The target is a thioredoxin family protein from Streptomyces.

Target sequence: MIQVTSSEQYGELLNAEPKVIAMFTAGWCAPAKAITPEFESLSTQYETVAFLSIDIDTNEEVAGQYGASVLPMFIALREGQKVGTLKGADREGLRRMVRVFAAS

Starting minibinder sequence: SEETRRDAERRAEDSLPAFDEVLEEHGGDEDGDFLEVIFALFEEEGDKYAEYVERNGYSEDAYRAHQEFSDLFADIFLEKVKAHVAAKRQ

Structure prediction before any mutation:
Amino acid sequence: MIQVTSSEQYGELLNAEPKVIAMFTAGWCAPAKAITPEFESLSTQYETVAFLSIDIDTNEEVAGQYGASVLPMFIALREGQKVGTLKGADREGLRRMVRVFAAS
Amino acid sequence: SEETRRDAERRAEDSLPAFDEVLEEHGGDEDGDFLEVIFALFEEEGDKYAEYVERNGYSEDAYRAHQEFSDLFADIFLEKVKAHVAAKRQ
Repeated sequence: MIQVTSSEQYGELLNAEPKVIAMFTAGWCAPAKAITPEFESLSTQYETVAFLSIDIDTNEEVAGQYGASVLPMFIALREGQKVGTLKGADREGLRRMVRVFAAS
Repeated sequence: SEETRRDAERRAEDSLPAFDEVLEEHGGDEDGDFLEVIFALFEEEGDKYAEYVERNGYSEDAYRAHQEFSDLFADIFLEKVKAHVAAKRQ
């Protein structure tokens, strides 16, 4: 799992990685913190997908691009283009999204 | 459950025309078109489930049924799309 620290780094990752899942999170959001271990575990299981953690308080420009209105929010990006969104701490929905995305 | 599997199969078959429409509009990026369609369908099913919970309250049985359906649908739809694409390439 890669913790994003700037919009420049985010842009570089989207250009370099064919498949990205970005988790939008915050230190004050208990549901987002609770699902983070699952996201990390999936990142070690699905090595063909780049897993990004984006704290909305330290990455305001990136968070603004996607309208992170519900946390956690997960965005799947294929070749830099958004192909899916999952809102909320849905562990089973996250596993399903990752499994389908990695197999494509 | 067997009923849930039959429902997932029916939904997957009914969803192939939507995939064909997206593929025709977007010009043949089959993997990207598949992902857009299936993730949109996941979001739709999630919204339906959220409405069910709002009206009826949380139920472990309903939650498990929703997740079982979603997993079965995902697997079945992927296989149907693969077969459909392979047939078109002949």

All structures were generated by a model, and the effects on binding were predicted from them, not measured.

Trial 1 made the mutation E36I in the binder's second helix, where the glutamate lay against target V83. It was predicted to improve binding and became the parent. The isoleucine kept the same contact, and its hydrocarbon side chain probably suited the valine better than a charged one had.

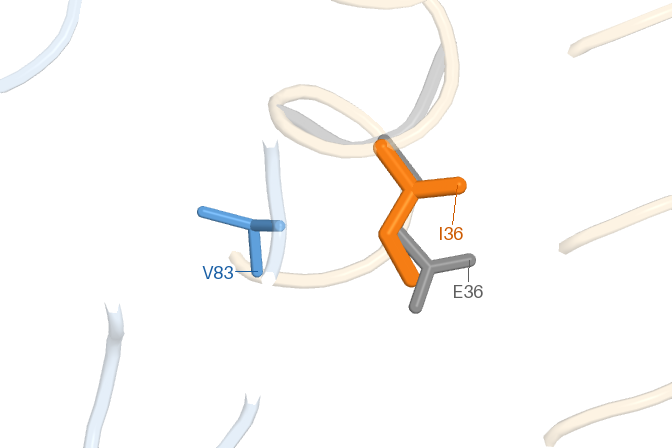
E36I beside target V83, with the old side chain in gray, the new one in orange and the target in blue. The close-ups each come from a single predicted structure, whose polar contacts are dashed; some don't hold up in repeat predictions, and the text doesn't count them.

Trial 2 combined D31T and G32T in helix 2 with S70L in helix 3. D31 had grazed target R78, G32 had grazed target R78 and V83, and S70 had rested on target R96. The variant came out ahead in the prediction, and all three mutations were carried forward. T31 packed against target R78 and S104, T32 hydrogen-bonded to R78, and L70 stayed on R96, although binder F39 lost a contact with target A76. Closer engagement of the arginines may explain the gain, but no mutation could be credited alone.

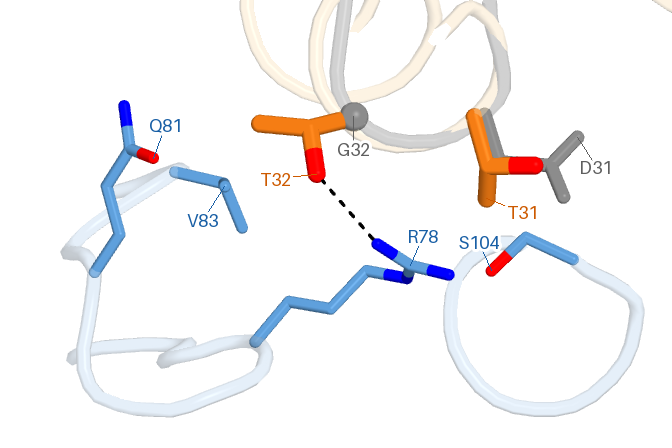
G32T and D31T with target R78, Q81, V83 and S104.

Trial 3 introduced Y63F, L70D and D75Q along helix 3. Y63 had brushed target E92, L70 had leaned on target R96, and D75 had formed a salt bridge with target R99. The set was predicted to impair binding severely. F63 remained peripheral and D70 gained a salt bridge to R96, but the bridge from position 75 disappeared, as did binder Q67's hydrogen bonds to R96. The new charge pair apparently could not offset those losses.

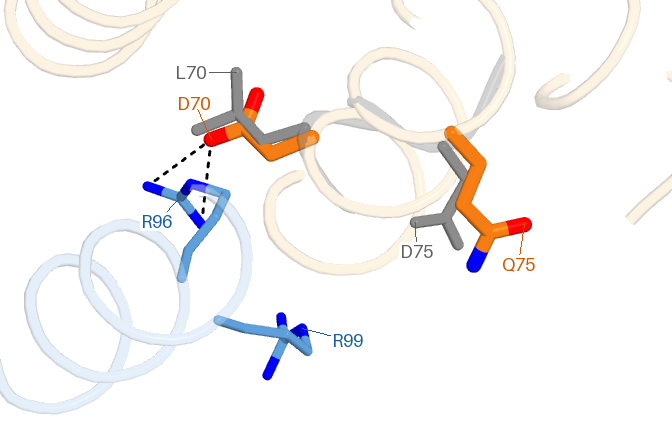
L70D and D75Q with target R96 and R99.

In trial 4, I36A shortened the side chain lying against target V83. It came out behind the parent in the prediction. Alanine hardly reached the valine, which, together with trial 1, suggested that this position needed reach as well as nonpolar character.

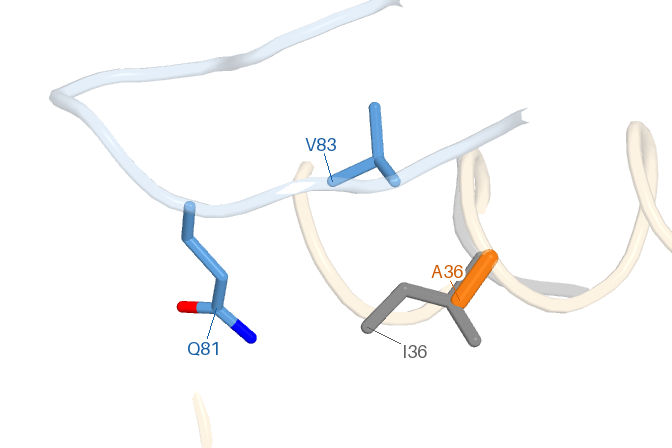
I36A with target Q81 and V83.

Trial 5 tested D71E, lengthening the helix 3 acid that paired with target R96 and R99. Predicted binding was essentially unchanged, and the parent was retained. Glutamate preserved the salt bridges, though binder Q67 lost its backbone hydrogen bond with R96. The negative charge seemed to matter more than the exact length.

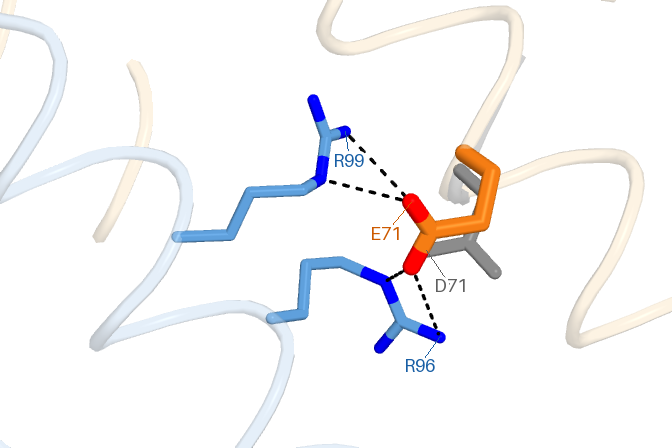
D71E with target R96 and R99.

Trial 6 made F42L in helix 2, where the ring had covered target R96 and V100. The variant came out about level in the prediction and was not adopted. Leucine held on to R96 but not V100, while binder F34 picked up target S104 and binder L35 picked up target R78. Those contacts may have compensated for the smaller side chain.

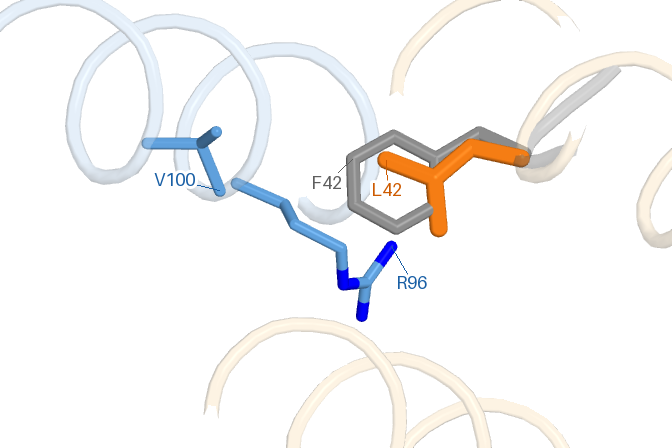
F42L with target R96 and V100.

Trial 7 brought together T31E, F42Q and D71K. T31 had touched target R78 and S104, F42 had lain over target R96 and V100, and D71 had bridged target R96 and R99. The prediction put this variant far behind the parent. E31 added a salt bridge to R78, but Q42 and K71 made only glancing contact, and binder Q67 lost its backbone hydrogen bond. Placing a positive charge beside arginines and removing a hydrophobic ring were both plausible causes.

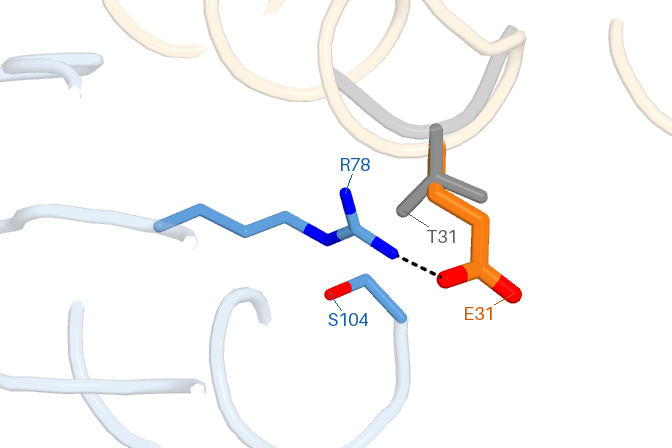
T31E with target R78 and S104.

Trial 8 placed large aromatics through D29Y, F42W and L70Y. D29, in a binder loop, had formed a salt bridge with target R78 while sitting near the like charge of target E79. F42 and L70 had shared target R96, with F42 also reaching target V100. These mutations were predicted to impair binding greatly. W42 and Y70 kept the same partners, but Y29 made no lasting contact and binder T32 lost its hydrogen bond to R78. The loosened hold on R78 was a likely cause, and crowding around R96 could have contributed.

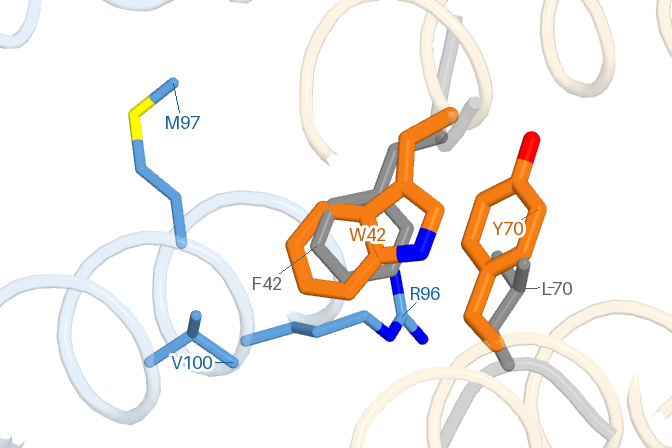
F42W and L70Y with target R96, M97 and V100.

Trial 9 combined T32A, I36A and F42Y, changing the hydrogen-bond partner of target R78, the side chain on target V83 and the ring over target R96 and V100. It came out far behind in the prediction. The alanines only skimmed their partners, and Y42 retained R96 without V100. I36A had already been unfavorable alone, and the lost hydrogen bond or the altered ring probably added to the cost.

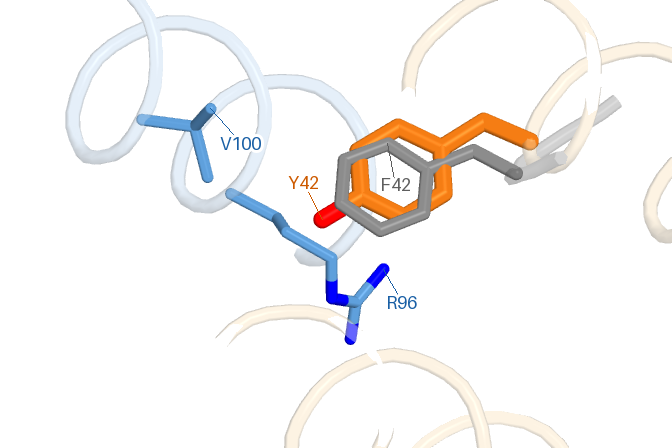
F42Y with target R96 and V100.

In trial 10, Q67W replaced a helix 3 glutamine that had packed against target E92 and hydrogen-bonded to target R96, including through the backbone. The mutation was predicted to impair binding. Tryptophan still met E92 but lost the hydrogen bonds, suggesting that bulk was a poor substitute for these polar contacts.

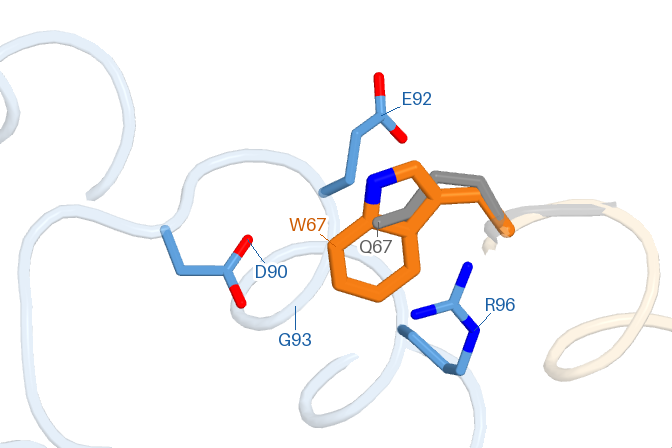
Q67W with target D90, E92, G93 and R96.

Trial 11 made T31E, F39A and Q67N. F39, in helix 2, had nestled among target V83, G84, M97, V100 and F101, while T31 had met target R78 and S104, and Q67 target E92 and R96. In the prediction, the variant fell far behind. E31 again bridged to R78 and N67 kept some hydrogen bonding to R96, but A39 scarcely reached the target and binder I36 came off V83. Binder F34 and Y63 gained contacts, while binder D71 ended up near the like charge of target E92. Vacating the hydrophobic patch was probably a major cost, though this trial did not isolate it.

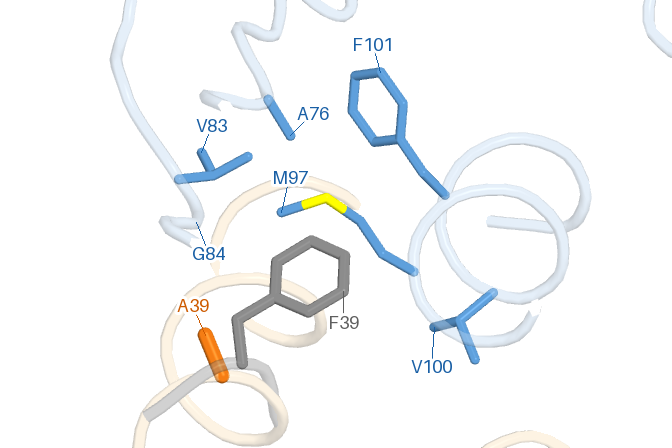
F39A with target A76, V83, G84, M97, V100 and F101.

Trial 12 altered helix 2 with I38L, F39R and F42Y. I38 had touched target V100, F39 had filled the hydrophobic patch, and F42 had covered target R96 and V100. The combination was predicted to impair binding sharply. The binder could not be placed reliably on the target, so there were no new contacts to interpret. Burying arginine's charge among nonpolar residues was the most plausible difficulty.

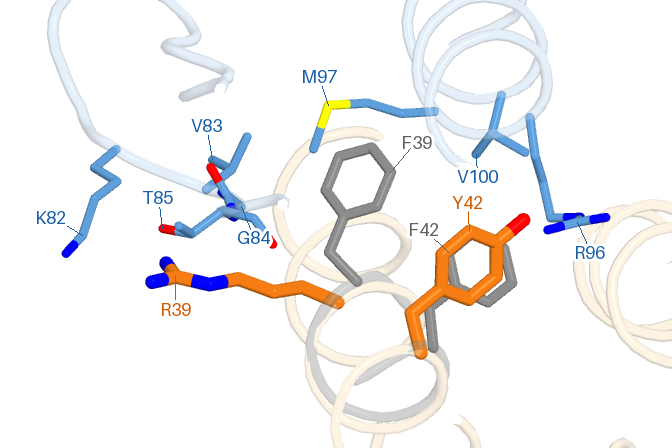
F39R and F42Y laid onto the parent's pose, with target residues including V83, R96, M97 and V100.

Trial 13 tested F39S alone, at the ring that spanned the target's strand at V83 and G84 and its helix at M97, V100 and F101. It came out behind in the prediction. Serine made faint contact with the strand and lost the helix, supporting the inference that this site called for a large hydrophobic group.

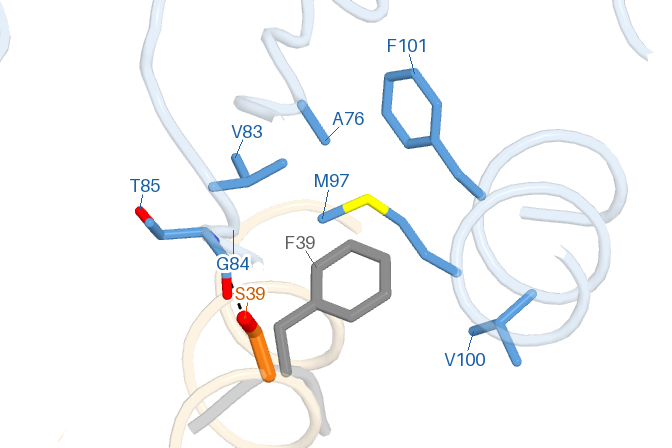
F39S with target residues including V83, G84, M97, V100 and F101.

Trial 14 made F73L at a helix 3 position that had no consistent contact with the target. The mutation was predicted to improve binding and joined the parent. Leucine also stayed off the target, and binder I38 lost its contact with target V100. The contacts did not explain the gain, although a shift in the packing of the binder's own helices was possible.

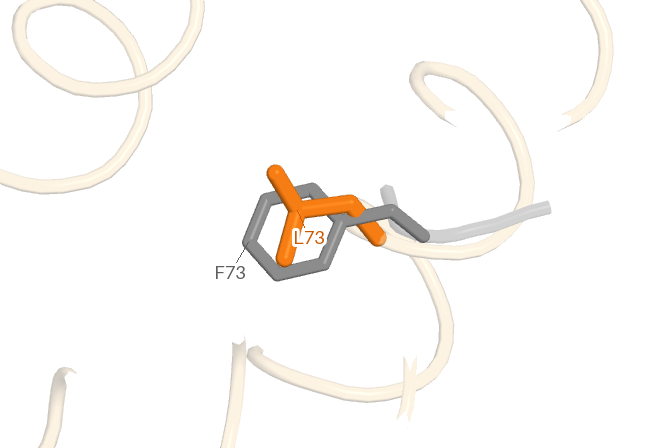
F73L in the binder, with no target residue near enough to be drawn.

Trial 15 combined D29W, T32E and L35F. D29 and T32 had held target R78 by a salt bridge and a hydrogen bond, and L35, in helix 2, had lain against target V83, F101 and S104. The prediction left this variant far behind the new parent. F35 additionally reached target R78 and V100, and binder L78 met target A103. However, W29 disengaged, E32 merely rested against R78, and binder F34 left V100. As in trial 8, extra bulk apparently could not replace the polar bonds to R78.

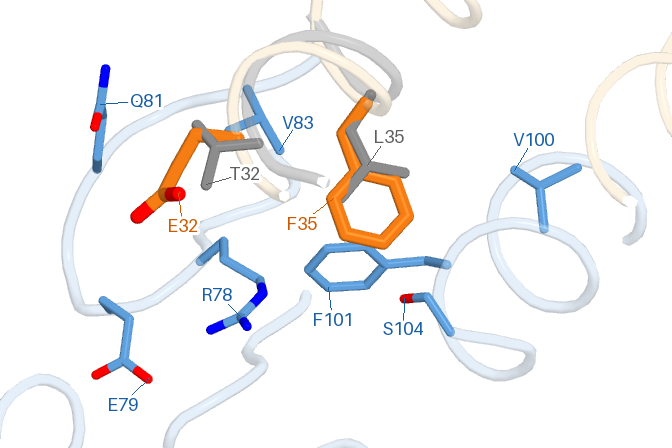
L35F and T32E with target residues including R78, V83, V100, F101 and S104.

In trial 16, L35A trimmed the leucine that touched target V83, F101 and S104. This was predicted to impair binding. Alanine kept only V83, and binder D29 lost its salt bridge to target R78, although binder F34 gained target S104 and binder I38 regained target V100. Leucine may both have filled this part of the surface and steadied the nearby binder loop.

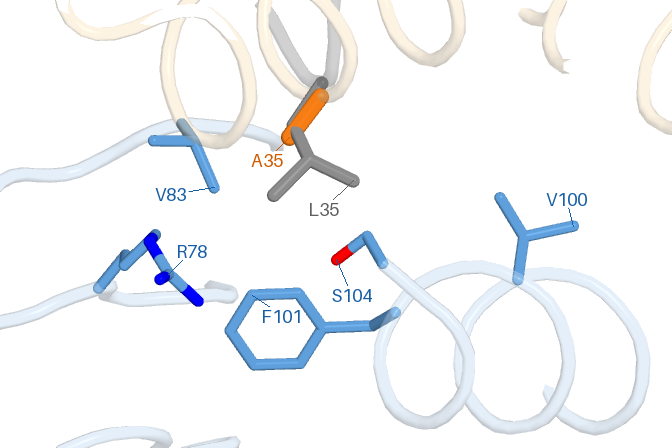
L35A with target R78, V83, V100, F101 and S104.

Trial 17 introduced T31H, F42Y and D75Q. T31 had sat against target R78 and S104, F42 against target R96 and V100, and D75 had paired with target R99. The variant came out behind in the prediction. H31 made only marginal contact and Q75 lost the salt bridge, whereas Y42 kept its partners. Binder L35 gained V100 as binder F34 lost it. The missing bridge and looser packing at position 31 were likely contributors, but their effects could not be separated.

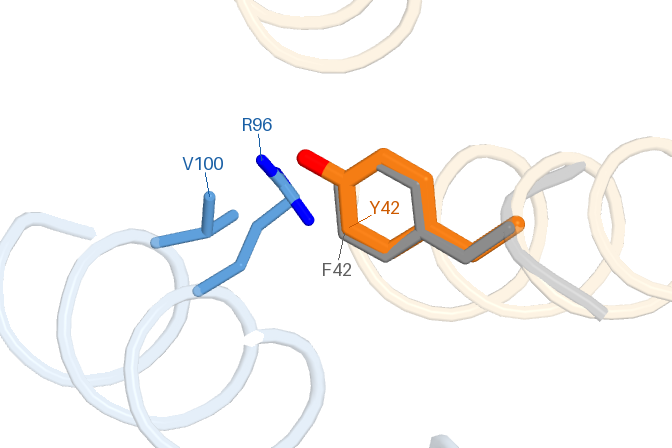
F42Y with target R96 and V100.

The best design was that of trial 14, carrying D31T, G32T, E36I, S70L and F73L. It came out far ahead of the start in the prediction, with a confidently modelled interface.

Final sequence: SEETRRDAERRAEDSLPAFDEVLEEHGGDETTDFLIVIFALFEEEGDKYAEYVERNGYSEDAYRAHQEFLDLLADIFLEKVKAHVAAKRQ

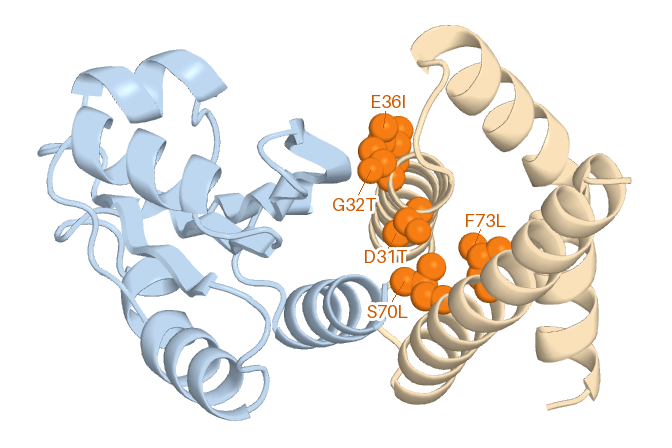
The final complex, with the target in pale blue, the binder in pale orange and the side chains that differ from the start as orange spheres.

Overall, the predictions favored a hydrophobic face on binder helix 2 against target V83, M97, V100 and F101. Single mutations supported a large nonpolar side chain at binder position 39, leucine at 35 and isoleucine at 36, while position 42 accepted phenylalanine or leucine. Away from the interface, leucine was preferred to phenylalanine at 73.

Around that face, the predictions favored acids and hydrogen-bond partners for the target's arginines. Binder D29, T31 and T32 surrounded target R78, binder Q67 hydrogen-bonded to target R96 with L70 packed alongside, either acid at 71 bridged target R96 and R99, and binder D75 paired with R99. The evidence for positions 29, 31, 32, 70 and 75 came only from combined mutations and was less certain. The changes to avoid were small side chains at 35, 36 or 39 and tryptophan at 67, and, more tentatively, a charge at 39, aromatics at 29, a positive charge at 71 and loss of the acid at 75.